The target is a histidine kinase from Flavobacteriaceae, or possibly one domain of it: MDKPSLIYINKLSNGDEAFFKRLINVINIEFPQEKELYYYNINTNKYDIAADSVHKLKHKISILSFETGYQIASQHEDNLRAGNNTLAEEFDRVLILITKFLISL

The starting binder is an antibody Fv: VH: QVQLQQSGAEVMKPGASVKISCKGTGYIFTSDDIEWVKQRPGHGLERIGEIDPYYGETNYNEKFRGKATFTADKSSKTAYMQLSSLTSEDSAVYYCARENYRRPDGLYWGQGTSVTVSS VL: DVLMTQTPLSLPVSLGDQASISCRSSQSLANLLGDTYLEWYLQKPGQSPKLLIYKVSNRASGVPDRFSGSGSGTDFTLKISRVEAEDLGVYYCFQRLLNFPTFGGGTKLEIK

Predicted complex (target, then binder):
């Protein structure tokens, strides 16, 4: 399984440190909030609402160049909208790997 | 209720090996890393290393490389630490502790396992 | 490795006193995002360590508000505004840089 990286963020910022810091800051603010809302709704079986959080989280996953994580997230969103949570454990790992990555920066 | 239940006290001879267990309940076992910590009598806390039980990936303090070996069994929700080639310096209380990466807020500890190495 | 130096090693107090414990790291503990993963633990005699403070200043669930953490960079402080008997024990700071987390040497809070 691949892992999160700054490859895409570095390409987008292209040496512009201010833009780089803005992208990182958006992730640092939004990811924890979207993650908390996801866990609340998945744990209370509100799958449609949880899927909305997964949709937003996919943007962070994509910006972090986490290809396998994005594939898992896309399928999990579809599954949740169809009323099942079969990928909940796998998606939990995606969120954990991102969290570990952000701590390590 | 989240709990880490460690195996009981061990009395061992020099040169033997011992395996300590740490069973996690009340949370998703594979979502948190397990840290291992040594505390000799009258001494402070010394980190041995950690295991990611989902991937089986380990990270050892270099001082303990070759001394300690971590494994995890997802089906039994149990992490293990094996200590090899025991000496009197290995006599200590050993703790496992979990780190919650869903909401990182520090370590939550097992009750400890006493290992006594005597001839 | 990041060395964590605690002072004092022993802190005798009377019940009701203020107490202050210092933790100094050999290098800055702030990550690229400006977050600092510095924690404080209390170990009472015969017990496992228990989390008091995480990320420098956040009290763990159930920790009384007489405990407060502060600091940045390399210098961190745990304060107890009014020491109670249940606060006696050994206090450890702990840092979580990715590969090599380390504990401070401990500070024993004890009755004069």
């Amino acid at each position: 399984m691949d892992k999160p990286s700054l490859i895409y963020i570095n390409k987008l910022s292209n040496g512009d440190e201010a833009f780089f810091k803005r992208l990182i800051n958006v992730i640092n603010i939004e990811f924890p909030q979207e993650k908390e809302l996801y866990y609340y709704n998945i744990n209370t079986n509100k799958y449609d609402i949880a899927a909305d959080s997964v949709h937003k989280l996919k943007h962070k996953i994509s910006i972090l160049s986490f290809e396998t994580g994005y594939q898992i997230a896309s399928q999990h969103e579809d599954n949740l909208r169809a009323g099942n949570n079969t990928l909940a454990e796998e998606f939990d790992r995606v969120l954990i790997l991102i969290t570990k990555f952000l701590i390590s920066l | 209720q989240v709990q880490l239940q460690q195996s009981g006290a061990e009395v061992m001879k020099p040169g033997a090996s011992v395996k300590i267990s740490c069973k996690g309940t009340g949370y998703i076992f594979t979502s948190d890393d397990i840290e291992w910590v040594k505390q000799r009598p009258g001494h402070g806390l010394e980190r041995i290393g950690e295991i990611d039980p989902y991937y089986g990936e380990t990270n050892y303090n270099e001082k303990f490389r070759g001394k300690a070996t971590f494994t995890a069994d997802k089906s039994s929700k149990t992490a293990y630490m094996q200590l090899s080639s025991l000496t009197s310096e290995d006599s200590a209380v050993y703790y496992c502790a979990r780190e919650n990466y869903r909401r990182p807020d520090g370590l939550y500890w097992g009750q400890g396992t006493s290992v006594t190495v005597s001839s | 490795d990041v060395l964590m130096t605690q002072t004092p090693l022993s802190l005798p107090v009377s019940l009701g006193d203020q107490a202050s414990i210092s933790c100094r790291s050999s290098q800055s503990l702030a990550n690229l995002l400006g977050d600092t993963y510095l924690e404080w633990y209390l170990q009472k005699p015969g017990q496992s360590p228990k989390l008091l403070i995480y990320k420098v200043s956040n009290r763990a669930s159930g920790v009384p508000d007489r405990f407060s953490g502060s600091g940045s960079g390399t210098d961190f402080t745990l304060k107890i505004s009014r020491v109670e008997a249940e606060d006696l024990g050994v206090y450890y700071c702990f840092q979580r840089l990715l590969n090599f987390p380390t504990f401070g040497g401990g500070t024993k809070l004890e009755i004069k």

The site is mostly helical, taking in target I24 and N28, a stretch from K35 to N43, and another from D92 to I103, with L105 in a loop at the chain's end. The heavy chain faces charged residues such as D92, R93 and K100, while the light chain faces a hydrophobic patch around L102, I103 and L105.

Numbering runs sequentially along each chain, not by an antibody convention. Each step alters the parent sequence, meaning the best design so far, and is compared with it. All the structures and binding effects we discuss are computed, not measured at the bench.

## Step 1: light-chain 33

We begin with light-chain L33V, in CDR-L1, and predicted binding is reduced. The leucine lies against target I24, N28, L102 and L105, whereas valine reaches only I24 and N28. It is probably too short to span the patch, and leucine stays.

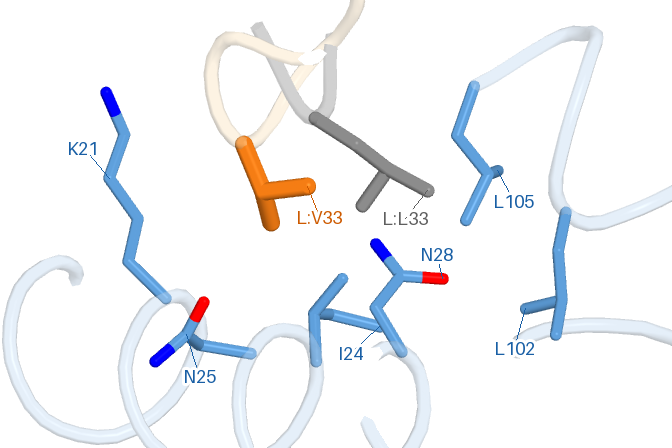
Light-chain L33V near target I24, N28, L102 and L105, with the old side chain gray, the new one orange and the target's residues blue. These views use one predicted model apiece and draw its polar contacts as dashes; the text follows the consensus of the predictions, so the two can differ.

## Step 2: heavy-chain 102

With heavy-chain R102E, in CDR-H3, the modelled interface deteriorates sharply. The arginine rests on target Y39, forms a salt bridge with D92 and hydrogen-bonds to K35 through the backbone. The variant cannot be placed reliably on the target, perhaps because glutamate brings a like charge toward D92.

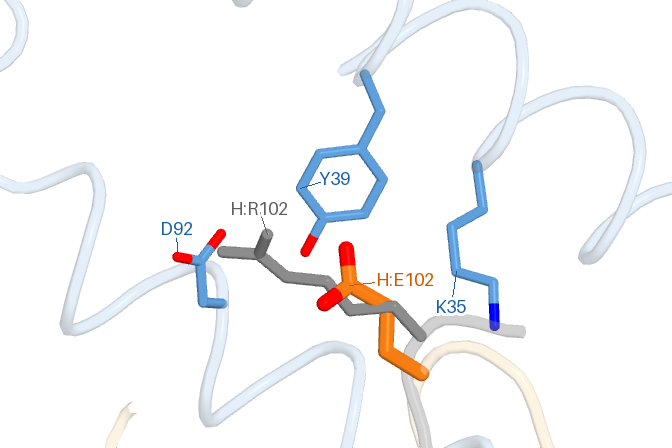
Heavy-chain R102E with target K35, Y39 and D92.

## Step 3: heavy-chain 33, 54 and 55

Next come heavy-chain D33E in CDR-H1 and Y54E and Y55Q in CDR-H2, and predicted binding is reduced. E33 keeps the salt bridge to target K100, and E54 still lies against R93. But where Y55 covered target R93 and L97, glutamine only grazes R93. That loss may matter, though we cannot separate the three changes.

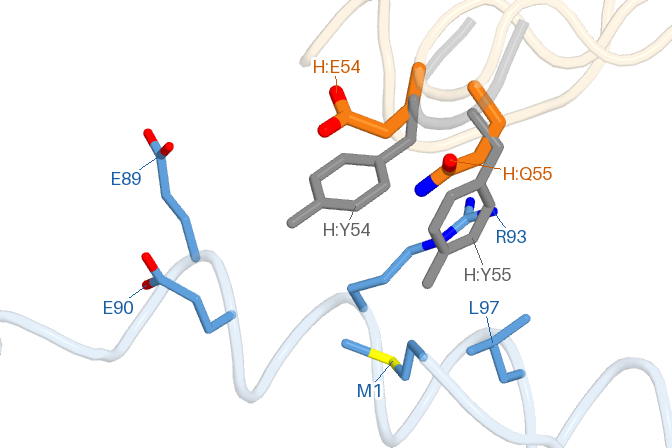
Heavy-chain Y55Q and Y54E near target R93 and L97.

## Step 4: heavy-chain 33 and light-chain 37

Pairing heavy-chain D33E with light-chain Y37I, in CDR-L1, greatly reduces predicted binding. In the parent sequence, D33 pairs with target K100 and Y37 leans on I103; the variant has no dependable bound model. Since E33 could reach K100 in step 3, suspicion falls on losing the tyrosine ring, without proof.

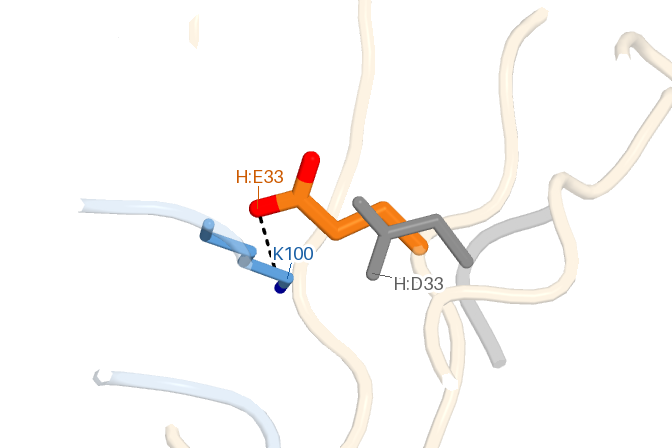
Heavy-chain D33E with target K100.

## Step 5: heavy-chain 55

For heavy-chain Y55D, the modelled interface improves. Aspartate trades the tyrosine's packing on target R93 and L97 for a salt bridge to R93. Elsewhere, heavy-chain E57 gains a salt bridge to target K3, and heavy-chain T30 loses its backbone hydrogen bond to R93. Charge pairing seems worth more here than the ring, an option that neutral glutamine lacked. Y55D joins the parent sequence.

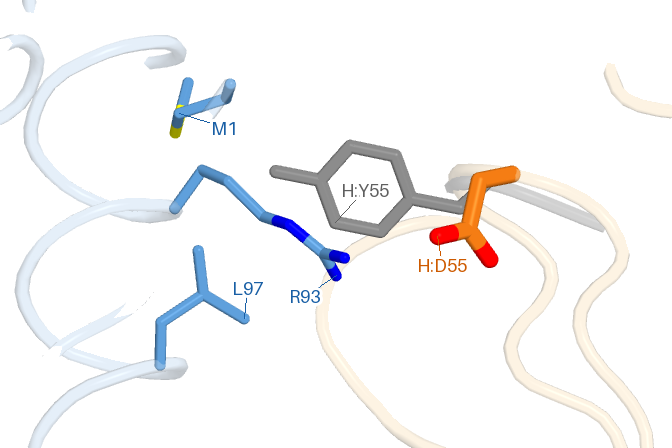
Heavy-chain Y55D beside target M1, R93 and L97.

## Step 6: light-chain 37

Light-chain Y37P leaves predicted binding much reduced, with no trustworthy placement on the target. Proline removes the ring that met target I103 and constrains the backbone, and either effect could be responsible.

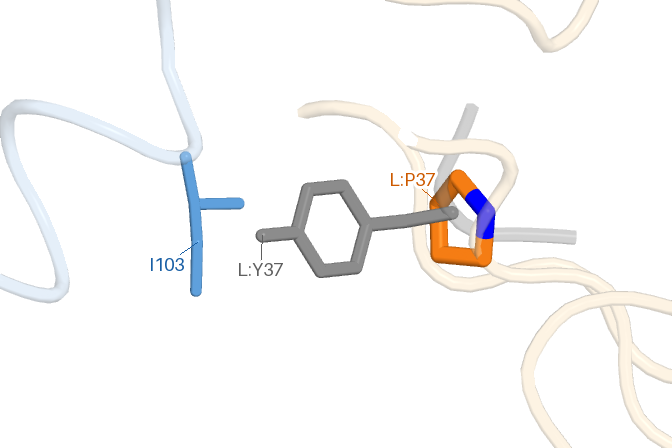
Light-chain Y37P with target I103.

## Step 7: heavy-chain 102 and light-chain 32 and 37

Now heavy-chain R102Y accompanies light-chain L32I and Y37M, both in CDR-L1, and the modelled interface deteriorates severely. The changes remove the charge facing target D92, reshape the side chain against L105 and take the ring away from I103. No convincing complex emerges, so blame cannot be divided.

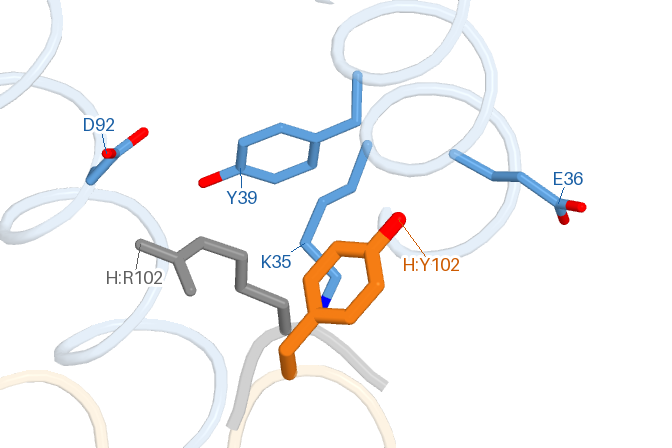
Heavy-chain R102Y among target K35, E36, Y39 and D92.

## Step 8: heavy-chain 57, 102 and 104

Under heavy-chain E57I in CDR-H2, with R102Y and P104A in CDR-H3, predicted binding is greatly reduced. E57 and R102 had paired with target K3 and D92, and P104 had rested on T99 and I103. Losing charge and loop rigidity together may be too much, but the new model is too uncertain to tell us.

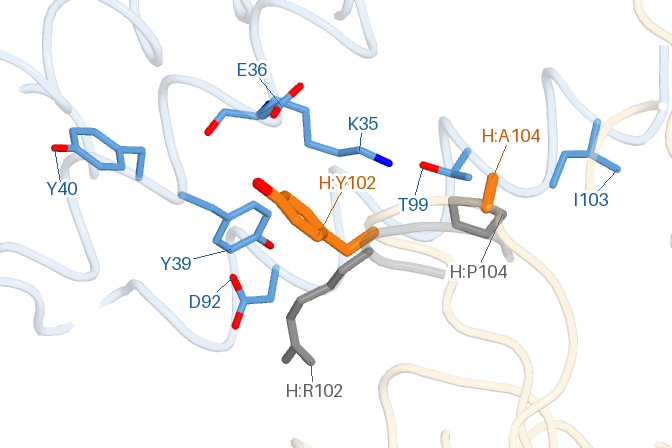
Heavy-chain R102Y and P104A near target K35, Y39, D92, T99 and I103.

## Step 9: heavy-chain 52 and 54 and light-chain 33

We combine heavy-chain D52H and Y54R, in CDR-H2, with light-chain L33R, and the modelled interface deteriorates drastically. No reliable arrangement is found, although chemistry suggests several causes. The aspartate that bridged target R93 and K100 is gone, one arginine replaces the tyrosine against R93, and another brings charge into the hydrophobic patch.

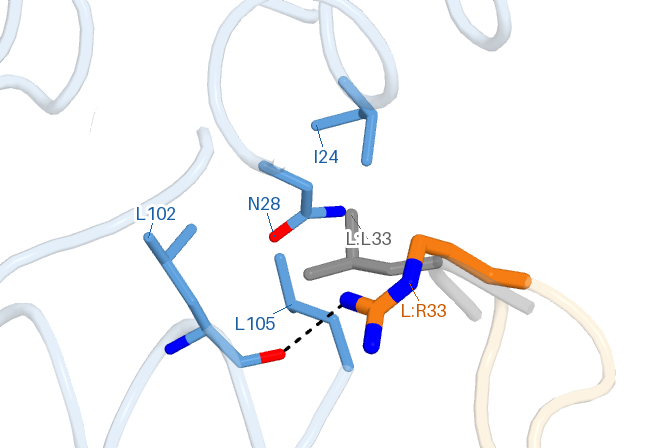
Light-chain L33R with target I24, N28, L102 and L105.

## Step 10: heavy-chain 103 and light-chain 31

Heavy-chain R103K in CDR-H3, plus light-chain N31L in CDR-L1, sharply reduces predicted binding. R103 initially paired with target E36, but by now neither it nor lysine holds a lasting contact. N31, however, hydrogen-bonds to the backbone of target L102 and I103, which a leucine side chain cannot do, and L31 only brushes L105.

Its neighbors also slip: light-chain L32 loses its backbone hydrogen bond to target L105, and L33 leaves N28 and L102. Although heavy-chain Y101 gains a backbone hydrogen bond to target K35, the likeliest reading is that CDR-L1 has lost an anchor.

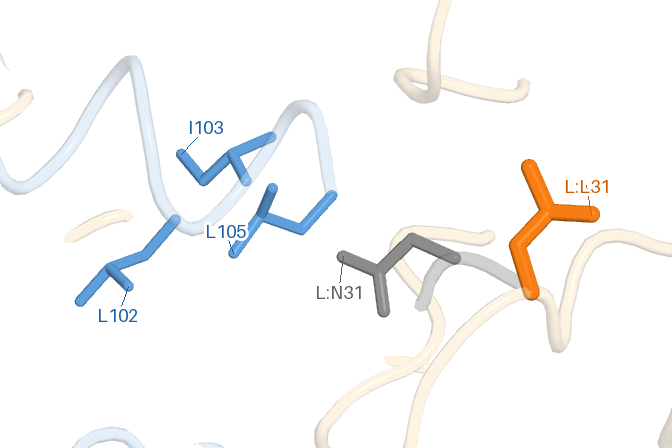
Light-chain N31L beside target L102, I103 and L105.

## Step 11: light-chain 98

After light-chain L98I, in CDR-L3, predicted binding is essentially unchanged. Leucine only skims target S104 and isoleucine makes no persistent contact, so little seems to be at stake. We keep the parent sequence.

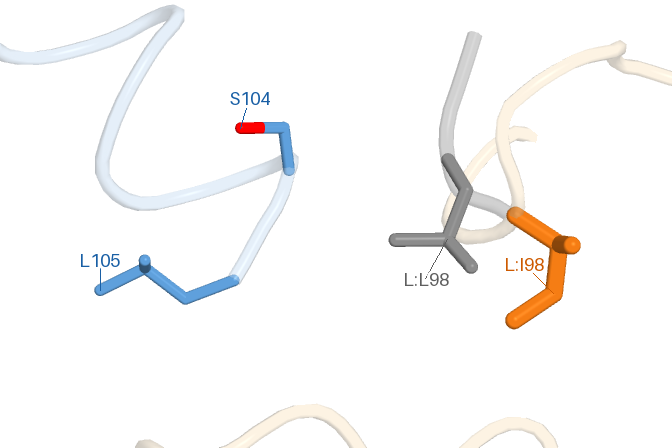
Light-chain L98I near target S104 and L105.

## Step 12: heavy-chain 104 and light-chain 32 and 98

With heavy-chain P104V and light-chain L32D and L98G, predicted binding is improved. Valine stays on target I103 but gives up T99, D32 keeps both the packing and the backbone hydrogen bond with L105, and G98 drops a marginal touch on S104.

The gains appear elsewhere: heavy-chain Y101 makes a backbone hydrogen bond to target K35, and light-chain D35 hydrogen-bonds to N28. Meanwhile heavy-chain E57 releases target K3, and light-chain N31 releases L102. The loops may be settling differently, but no single change can take the credit. All three are carried forward.

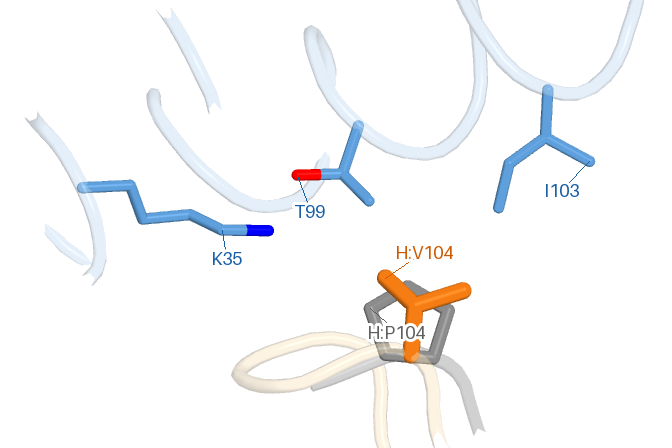
Heavy-chain P104V with target K35, T99 and I103.

## Step 13: heavy-chain 28

Heavy-chain I28T, in CDR-H1, leaves predicted binding about where it was. The isoleucine's glancing contact with target E89 and D92 disappears, apparently at little cost. The change is not kept.

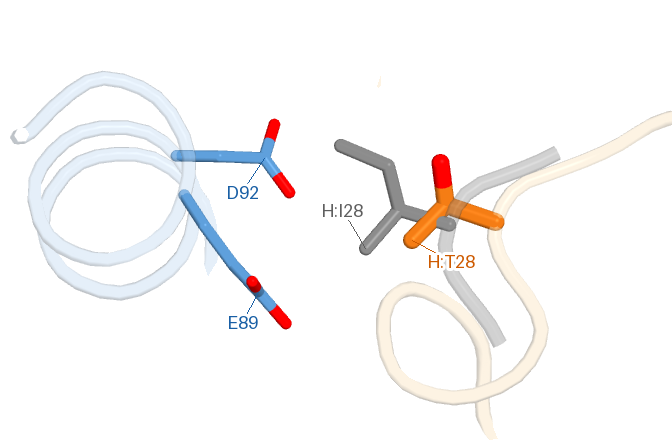
Heavy-chain I28T near target E89 and D92.

## Step 14: heavy-chain 102

We return to heavy-chain R102E in the current parent sequence, and predicted binding is reduced, though less severely than in step 2. This time we can see glutamate retaining the backbone hydrogen bond to target K35 and the packing on Y39, while the salt bridge to D92 goes. That supports an unfavorable charge as the explanation.

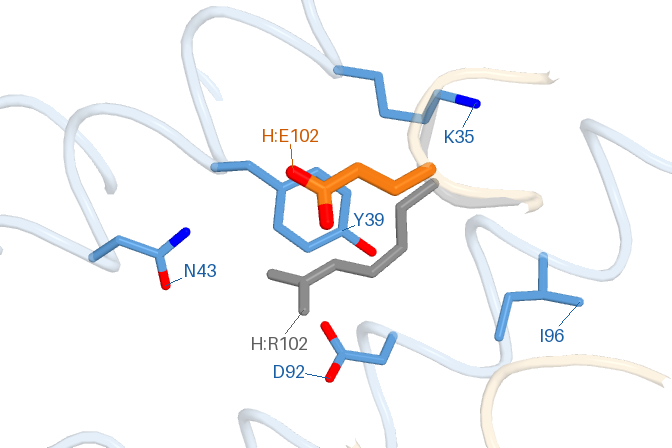
Heavy-chain R102E among target K35, Y39, N43, D92 and I96.

## Step 15: heavy-chain 30 and 101 and light-chain 37

For heavy-chain T30D in CDR-H1 and Y101F in CDR-H3, together with light-chain Y37W, the modelled interface deteriorates. D30 loses only a faint touch on target R93. F101 keeps the tyrosine's contacts with K35, I96, T99, K100 and I103, and W37 still meets I103. Heavy-chain E57 even regains target K3, so the contacts do not explain the decline.

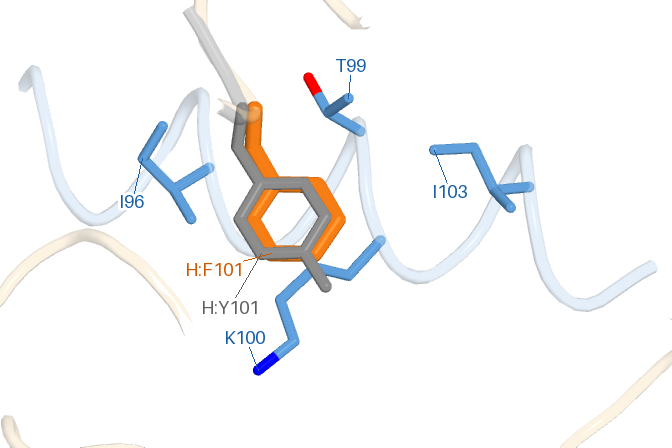
Heavy-chain Y101F against target I96, T99, K100 and I103.

## Step 16: heavy-chain 54 and light-chain 33

Heavy-chain Y54F with light-chain L33I reduces predicted binding. Phenylalanine still lies on target R93, and isoleucine reaches I24, N28, L102 and L105 just as leucine does. The missing hydroxyl or the different branching might matter, but the contacts offer no answer.

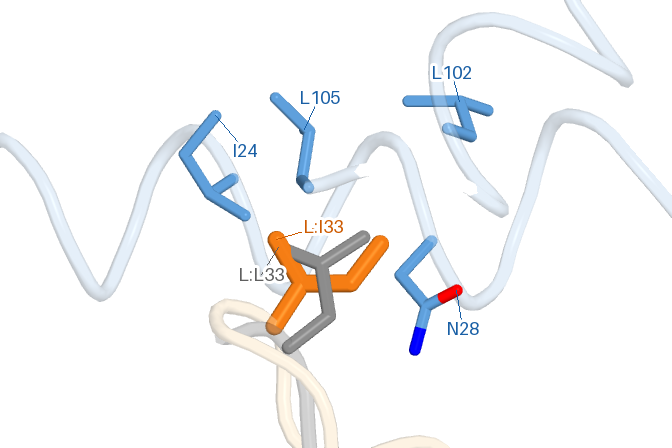
Light-chain L33I with target I24, N28, L102 and L105.

## Step 17: heavy-chain 101 and 102 and light-chain 33

When heavy-chain Y101K and R102W join light-chain L33V, the modelled interface deteriorates badly, leaving no credible complex. Lysine replaces the ring lying along target I96 to I103 and could repel K100, while tryptophan cannot pair with D92. Valine was already unfavorable alone, so all three may contribute.

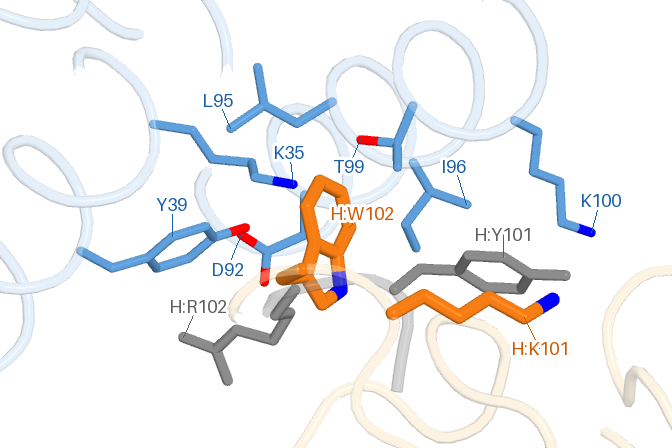
Heavy-chain R102W and Y101K near target K35, Y39, D92, I96 and K100.

## Step 18: heavy-chain 99 and light-chain 32

With heavy-chain E99Y, in CDR-H3, and light-chain D32N, the modelled interface improves. Heavy-chain 99 has no stable target contact before or after, and N32 holds target L105 as aspartate did, so the contacts leave the gain unexplained. Each change removes a negative charge, which might help, but neither is tested alone. Both are kept.

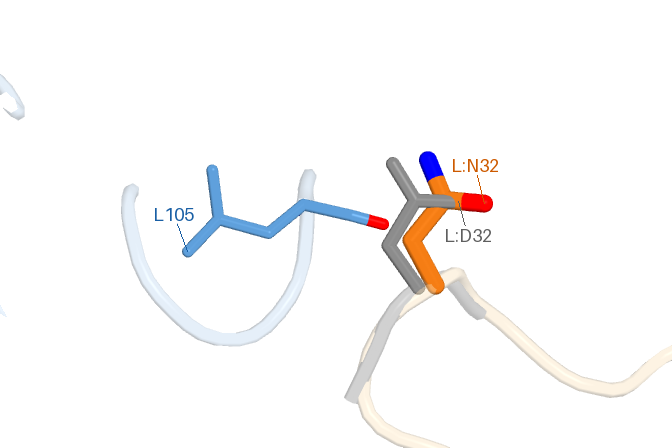
Light-chain D32N beside target L105.

## What this target wants

Step 18 gives the best design, with predicted binding greatly improved over the start and a confidently modelled interface. It carries heavy-chain Y55D, E99Y and P104V and light-chain L32N and L98G: VH: QVQLQQSGAEVMKPGASVKISCKGTGYIFTSDDIEWVKQRPGHGLERIGEIDPYDGETNYNEKFRGKATFTADKSSKTAYMQLSSLTSEDSAVYYCARYNYRRVDGLYWGQGTSVTVSS VL: DVLMTQTPLSLPVSLGDQASISCRSSQSLANNLGDTYLEWYLQKPGQSPKLLIYKVSNRASGVPDRFSGSGSGTDFTLKISRVEAEDLGVYYCFQRLGNFPTFGGGTKLEIK

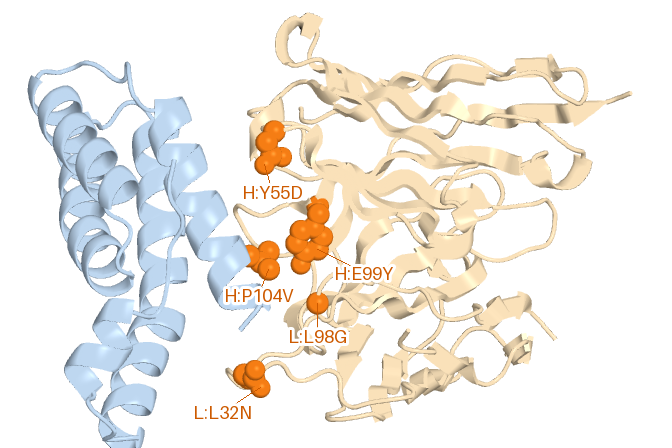
The final complex, with the target pale blue, the binder pale orange and side chains that differ from the start shown as orange spheres.

The predictions favor aspartates at heavy-chain 33, 52 and 55, facing target R93 and K100, with Y54 lying against R93. In CDR-H3 they favor tyrosine at 101, along the helix from I96 to I103, and arginine at 102, against Y39. That arginine's salt bridge to D92 is absent from the final model, so its value may go beyond that pairing.

On the light chain, they favor asparagine at 31 to hydrogen-bond to the target's backbone, leucine at 33 to span the hydrophobic patch, and tyrosine at 37 against I103. Light-chain 32 grips L105 partly through its backbone and accepts polar side chains, while light-chain 98 and heavy-chain 28 appear tolerant.

They argue most directly against glutamate at heavy-chain 102, valine at light-chain 33 and proline at light-chain 37. Combined changes also caution against positive charge near target R93, K100 or the hydrophobic patch, and against losing the polar side chain at light-chain 31.